User: The target is an ASCH domain-containing protein from the Terrabacteria group, possibly just one domain of it, and the binder is a nanobody.

Target sequence: MSGVYERWRFGTDNDKLVKLVLNGDKRATTSLYDEYVTNNEKVPKVGDRSIILFDDGRDACLIENVEVIVTEFKNITEDLAFIEGEGDKSLAYYRDEHIRIFKSIDTNFCDESKVVFEVFKVVEKYDF

Starting nanobody: QVQLVESGGGLVQAGGSLRLSCAASGSIFGSYGMGWYRQAPGKQRELVATIFAEGVTGYADSVKGRFTISRDNAKNTVYLQMNSLKPEDTAVYYCRHLIITDERITEYWGQGTQVTVSS

Backbone model:
């Protein structure tokens, strides 16, 4: 089963974010739409399953996308920031952190940049 | 052209329970997120609970364990079961539905329902 699914890490502060997923606070993730286009990768869709890894490469959990939203960054709402679950779960925190991260990836990042917002459920947690 | 109608508010004694309902009417093509907000006098509106597909939920710390959000997709209705109510829960409660069309997120808000918790 684990060899069938895509395996990945969050871009920054991975183990911290993995712990938020495992404790239930984080149920969404945001990525740049153009990264999929540039890397010739399929945009995630509902029903996709993947394995999130710890920094040391161990499998942490299996997730399944339940909603996928492709929209401009400026359109992310308070509800979406809340379920992404980072920091104090506020939209302000969400925006500040993602602007910092996304500008480090794409210097042209702006409010009109397209993002992929994946809402997921945890199908299985692995014991470590 | 979505209209949201809240019901279930009222006066209740501390320790009591209320169930709020919010039904969407008009043309709707699939709410992907539903939620409840509240605003007490003199305070900013705050998110209370939100629900997405497959029962994925989030709760404000102040209500976690006491409130339960649920949805009925066939009726485009979201519910908030509020147990162990405290005077601090006194507020106008607003529902919100999020709808995605053509990569736009459209927010629909109800007019609000008053919840008053007496000590």
């Amino acid at each position: 089963m684990s060899g069938v699914y895509e395996r990945w890490r969050f871009g920054t502060d991975n183990d911290k974010l993995v712990k938020l997923v495992l404790n239930g606070d984080k149920r969404a993730t945001t990525s740049l739409y153009d990264e999929y286009v540039t890397n010739n990768e399929k945009v995630p869709k509902v029903g996709d399953r993947s394995i999130i890894l710890f920094d040391d490469g161990r499998d942490a959990c299996l997730i399944e996308n339940v909603e996928v939203i492709v929209t401009e960054f400026k359109n992310i709402t308070e509800d979406l920031a809340f379920i992404e679950g980072e920091g104090d779960k506020s939209l302000a925190y969400y925006r500040d952190e993602h602007i910092r991260i996304f500008k480090s990836i794409d210097t042209n990042f702006c409010d009109e940049s397209k993002v992929v917002f994946e809402v997921f459920k945890v199908v299985e947690k692995y014991d470590f | 052209q979505v209209q949201l109608v809240e019901s279930g508010g009222g006066l209740v004694q501390a320790g009591g329970s209320l169930r709020l309902s919010c039904a969407a009417s008009g043309s709707i093509f699939g709410s992907y997120g539903m939620g409840w907000y509240r605003q007490a006098p003199g305070k900013q509106r705050e998110l209370v609970a939100t629900i997405f597909a497959e029962g994925v939920t989030g709760y404000a710390d102040s209500v976690k364990g006491r409130f339960t959000i649920s949805r009925d997709n066939a009726k485009n209705t979201v519910y908030l079961q509020m147990n162990s109510l405290k005077p601090e829960d006194t507020a106008v409660y607003y529902c919100r539905h999020l709808i995605i069309t053509d990569e736009r997120i459209t927010e629909y808000w109800g007019q609000g329902t008053q919840v008053t918790v007496s000590s």

What is the site like?

Advisor: It spans strands and helices of the target, mixing hydrophobic V66, I69, L80, F82, I83 and V119 with charged E67, D79, K114 and K121. Every structure and binding effect here is a model's prediction, with nothing measured. Numbering is sequential along each chain, not an antibody scheme. Each variant is compared with the parent, the best design so far.

User: Take E to Y at position 54 with E to H at position 107. Binder E54, in CDR2, touches target V66 and forms a salt bridge with K121, while E107, in CDR3, grazes target T77. If these were the only differences, would binding remain the same?

Advisor: No, it is predicted to decrease sharply, and no reliable pose emerges. Losing the salt bridge may contribute, but the two replacements cannot be judged separately.

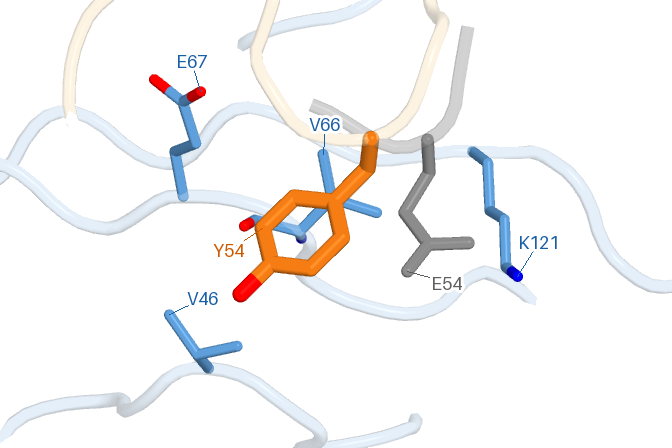
E to Y at position 54 near target V66, E67 and K121, with the old side chain gray, the new one orange and target residues blue. Here and below, any dashes link polar atoms that lie close in one sampled model; only those that persist from model to model count as bonds in the text.

User: In CDR2, F52 rests against target E67, D79, L80, I83 and V119. Would F to R at position 52, with E to F at position 54, the partner of target K121, hurt how this binder sticks?

Advisor: Yes, it's predicted to hurt badly, and the nanobody cannot be placed with confidence. Putting a charge among hydrophobic residues and removing a salt bridge are both plausible causes.

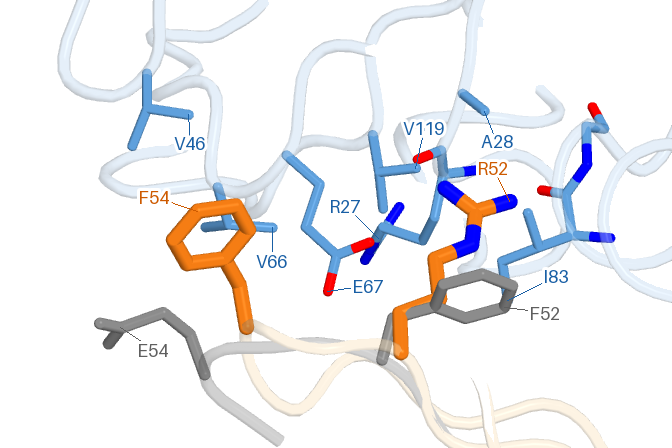
F to R at position 52 and E to F at position 54, near target V66, E67, I83 and V119.

User: E103 in CDR3 touches target V70, hydrogen-bonds through its backbone to T71 and pairs with K114. Up, down, or flat: binding after E to G at position 103?

Advisor: Down, in the prediction. Glycine keeps the backbone bond but loses the packing and salt bridge, and binder F52 loses contact with target D79. The glutamate side chain probably adds a grip that backbone alone cannot supply.

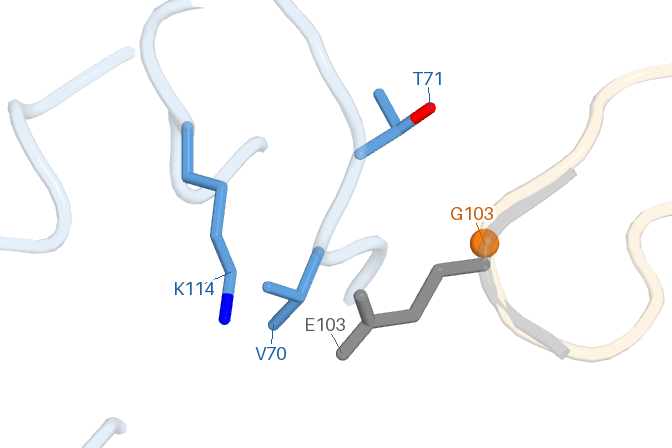
E to G at position 103, with target V70, T71 and K114.

User: A53 in CDR2 lies against target V66 and E67, with a backbone hydrogen bond to the latter. If A to R at position 53 were the only difference from the parent, would binding hold steady?

Advisor: No, a large decrease is predicted. Arginine forms a salt bridge with target E67, but alanine's contacts disappear, as does binder F52's contact with that glutamate. Arginine's broad tip may fit poorly here, though the contacts don't establish that.

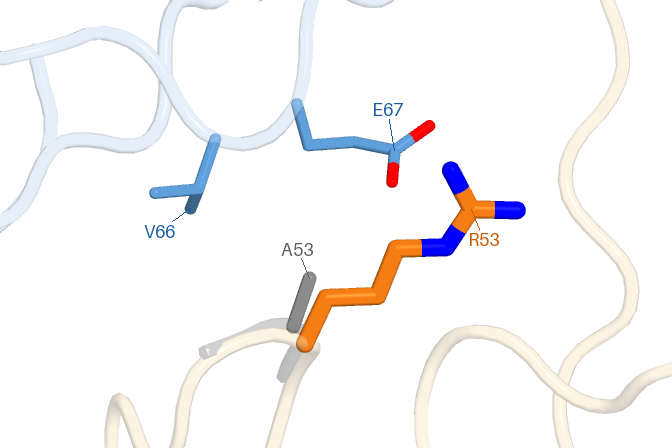
A to R at position 53, beside target V66 and E67.

User: Y32 in CDR1 leans on target E67 and I69. Would Y to I at position 32 hurt binding?

Advisor: No, it is predicted to help a great deal, and this variant becomes the parent. Isoleucine keeps only the contact with target I69, while binder L98 gains one with target T77. A smaller aliphatic residue may suit that hydrophobic neighbor and let the loops settle, though these modest changes don't fully explain so large a gain.

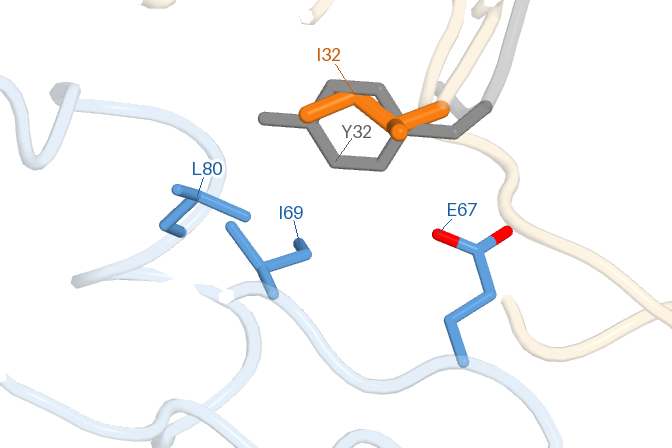
Y to I at position 32, with target E67, I69 and L80.

User: I105 in CDR3 touches target T71 and N75. Up, down, or flat after I to F at position 105?

Advisor: Predicted binding goes down. The ring keeps both contacts and also reaches target I69, T77 and L80, but binder L98 loses target D79 and binder E107 loses target T77. The extra bulk seems to gain contacts at its neighbors' expense.

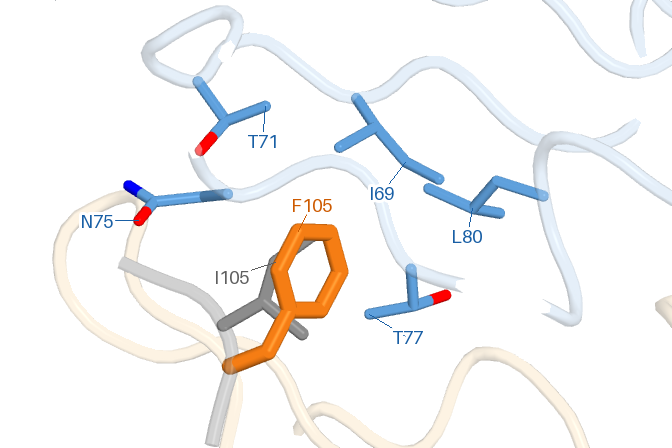
I to F at position 105, among target I69, T71, N75, T77 and L80.

User: In this parent, E54 touches target V66 and pairs with K121, but also sits near the like charge of target E64. With only E to S at position 54, would binding remain the same?

Advisor: No, it is expected to fall steeply. Serine touches target V66 and E67 and hydrogen-bonds to E67, but the salt bridge is gone. Binder F52 also loses target V119, and binder A53 loses its packing. The bridge probably helps position CDR2, outweighing the nearby repulsion.

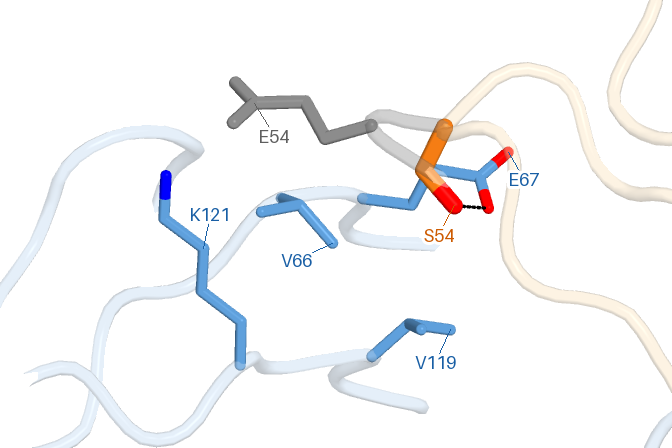
E to S at position 54, with target V66, E67, V119 and K121.

User: I28 in CDR1 makes no lasting contact with the target. Would I to T at position 28 hurt?

Advisor: No, the prediction shows no real effect, and the parent stays. Threonine makes no lasting contact either, which likely explains the tolerance, although binder I105 loses its contact with target N75.

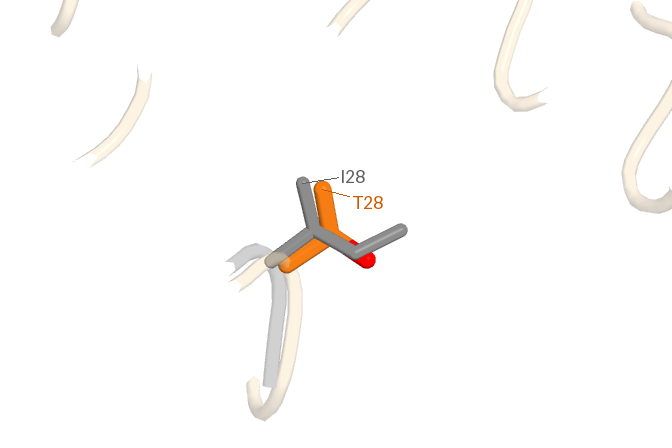
I to T at position 28, with no target residue close enough to draw.

User: V56 in CDR2 nestles among target R27, I83, V119 and K121, and binder I105 meets target T71 and N75. Up, down, or flat after V to F at position 56 plus I to H at position 105?

Advisor: Far down, as computed, with no dependable pose to inspect. The ring may be too large for valine's space, but the histidine could also be responsible.

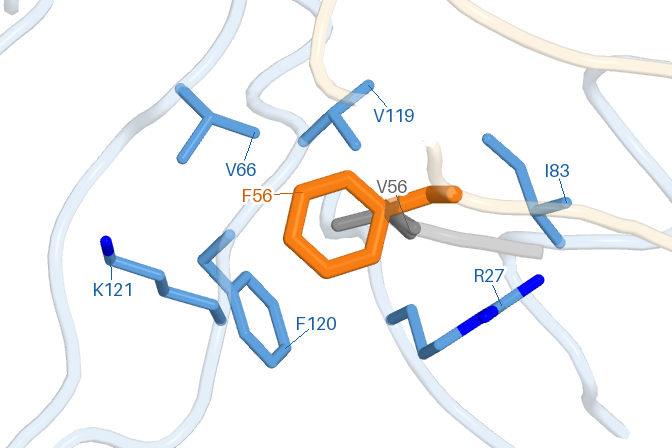
V to F at position 56, near target R27, I83, V119 and K121.

User: Binder F52 still spans target E67, D79, L80, I83 and V119. If F to L at position 52 were the only change, would binding stay level?

Advisor: No, predicted binding drops greatly. Leucine reaches only target I83 and V119. Binder T50 gains target I83, but binder Y37 loses its packing against target D79, and binder A53 loses target V66 and its backbone bond to E67. Hydrophobicity alone appears insufficient without the ring's breadth.

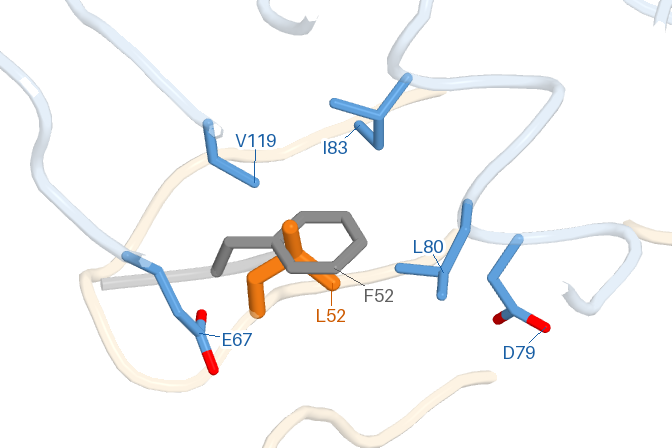
F to L at position 52, with target E67, D79, L80, I83 and V119.

User: G58 in CDR2 just brushes target F82 and I83. Would G to P at position 58 weaken the binder's hold?

Advisor: Yes, it's predicted to weaken it severely. No convincing pose emerges, so contacts offer no explanation. Proline restricts the backbone and removes an amide hydrogen, which could distort this stretch.

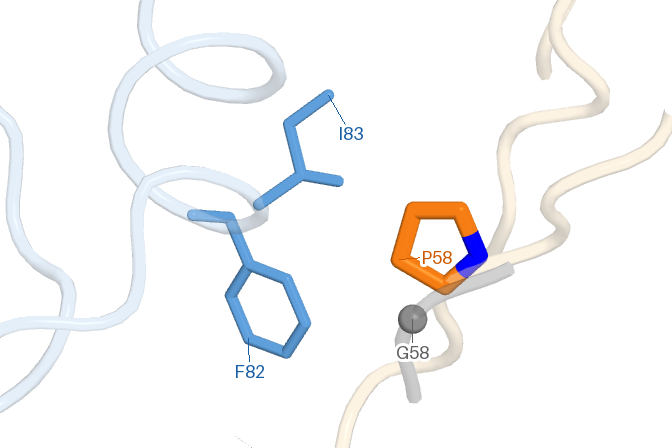
G to P at position 58, beside target F82 and I83.

User: Binder A53 has its contacts with target V66 and E67, including the backbone bond, while R104 in CDR3 skims target T71 and N75. Up, down, or flat after A to K at position 53 with R to E at position 104?

Advisor: Up, by prediction, and both replacements enter the parent. Lysine gives up target V66 and the backbone bond, but lies against E67 and forms a salt bridge with it. Binder I32 gains contact with that glutamate as binder F52 loses it. The new E104 hydrogen-bonds to target N75, despite the like charge of target E72 nearby. Neither replacement can take the credit alone, especially since arginine at 53 makes the same bridge and fares much worse.

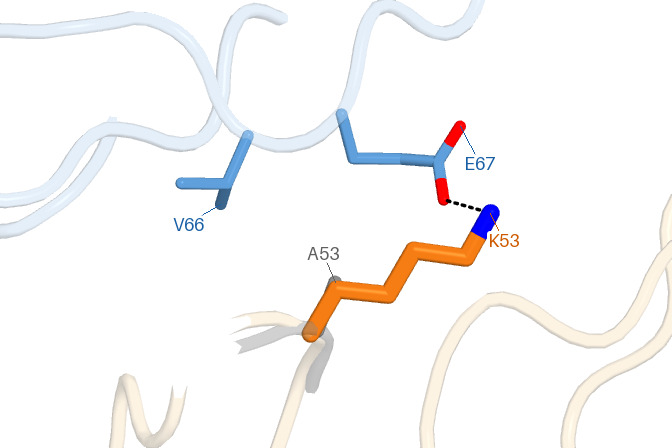
A to K at position 53, beside target V66 and E67.

User: T101 in CDR3 has no persistent target contact. If T to Y at position 101 were the only difference, would binding remain the same?

Advisor: No, it is predicted to increase, making this variant the parent. Tyrosine has no persistent target contact either, so the contacts leave the gain unexplained.

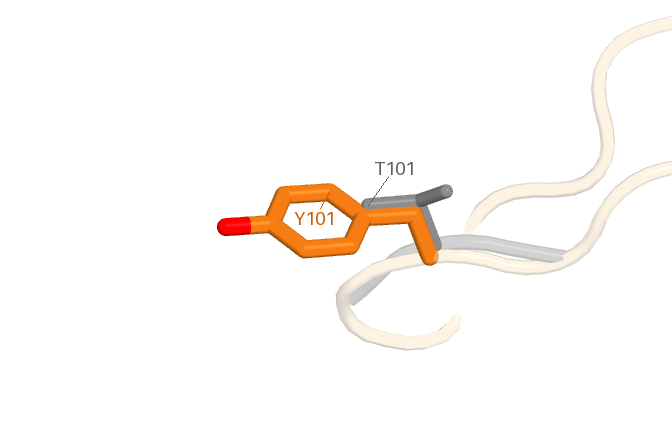
T to Y at position 101, with no target residue near enough to show.

User: Binder E54, now beside K53, still touches target V66 and pairs with K121. Would E to S at position 54 hurt in this parent?

Advisor: Yes, it's predicted to hurt, though less than in the earlier parent. Serine touches target V66 and E67, bonding to E67 through both side chain and backbone. Binder K53 trades its salt bridge for a backbone bond to that glutamate, which regains binder F52 but loses binder I32. F52 also loses target V119 again. The added hydrogen bonds apparently cannot repay two lost salt bridges.

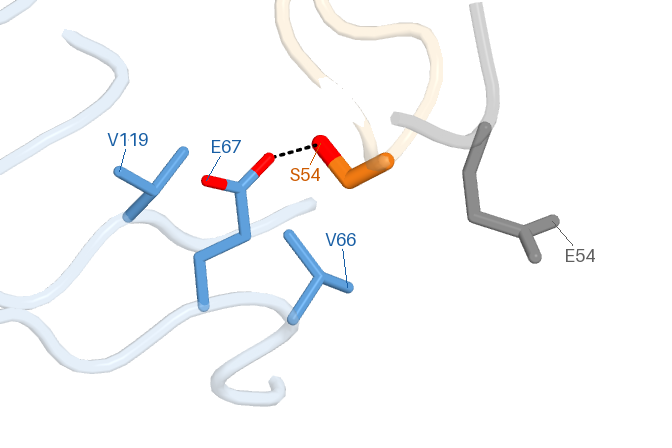
E to S at position 54, with target V66, E67 and V119.

User: T50 in CDR2 only lightly touches target D79, F82 and I83 in this parent. Up, down, or flat after T to H at position 50?

Advisor: Sharply down, the model predicts. Histidine presses against all three and hydrogen-bonds to the backbone of target D79. However, binder Y37 loses its hydrogen bond and packing with that aspartate, and binder F52 loses contact with it too. The larger side chain probably crowds out more useful partners.

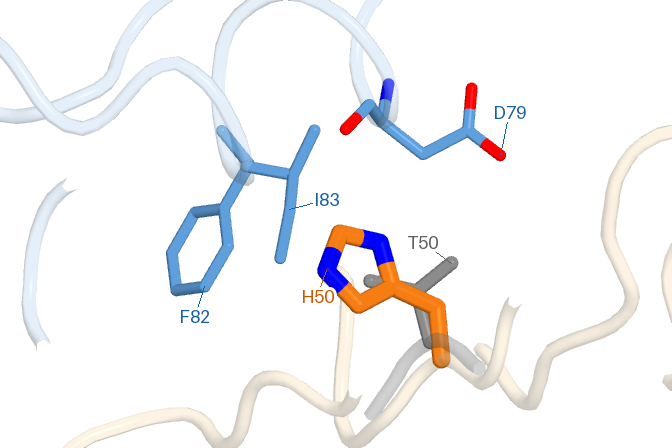
T to H at position 50, with target D79, F82 and I83.

User: Which design is best overall?

Advisor: The one carrying Y to I at position 32, A to K at position 53, T to Y at position 101 and R to E at position 104. It is predicted to bind far better than the start, with a confidently modelled interface.

Final nanobody: QVQLVESGGGLVQAGGSLRLSCAASGSIFGSIGMGWYRQAPGKQRELVATIFKEGVTGYADSVKGRFTISRDNAKNTVYLQMNSLKPEDTAVYYCRHLIIYDEEITEYWGQGTQVTVSS

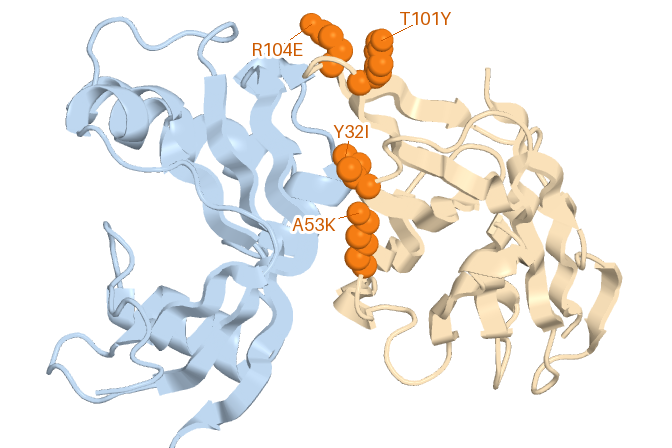
The whole final complex, with the target pale blue, the binder pale orange and side chains that differ from the start as orange spheres.

User: What does this target want from a binder?

Advisor: The predictions favor a hydrophobic center, with the binder's aromatic F52 and compact V56 covering target I83 and V119. Beside it, binder Y37, L47, R96 and L98 surround target D79, supplying packing, a hydrogen bond and a salt bridge. Glutamates at binder positions 54 and 103 are favored for pairing with target K121 and K114, as is isoleucine at 32 against target I69. Binder K53 and E104 are supported only as a pair, and Y101 is favored without an evident contact.

The predictions argue against trimming the binder's side chains at 52, 54 or 103, and against arginine at 53, proline at 58 and rings at 50 or 105. On this surface, a new contact often fails to repay the established ones it displaces.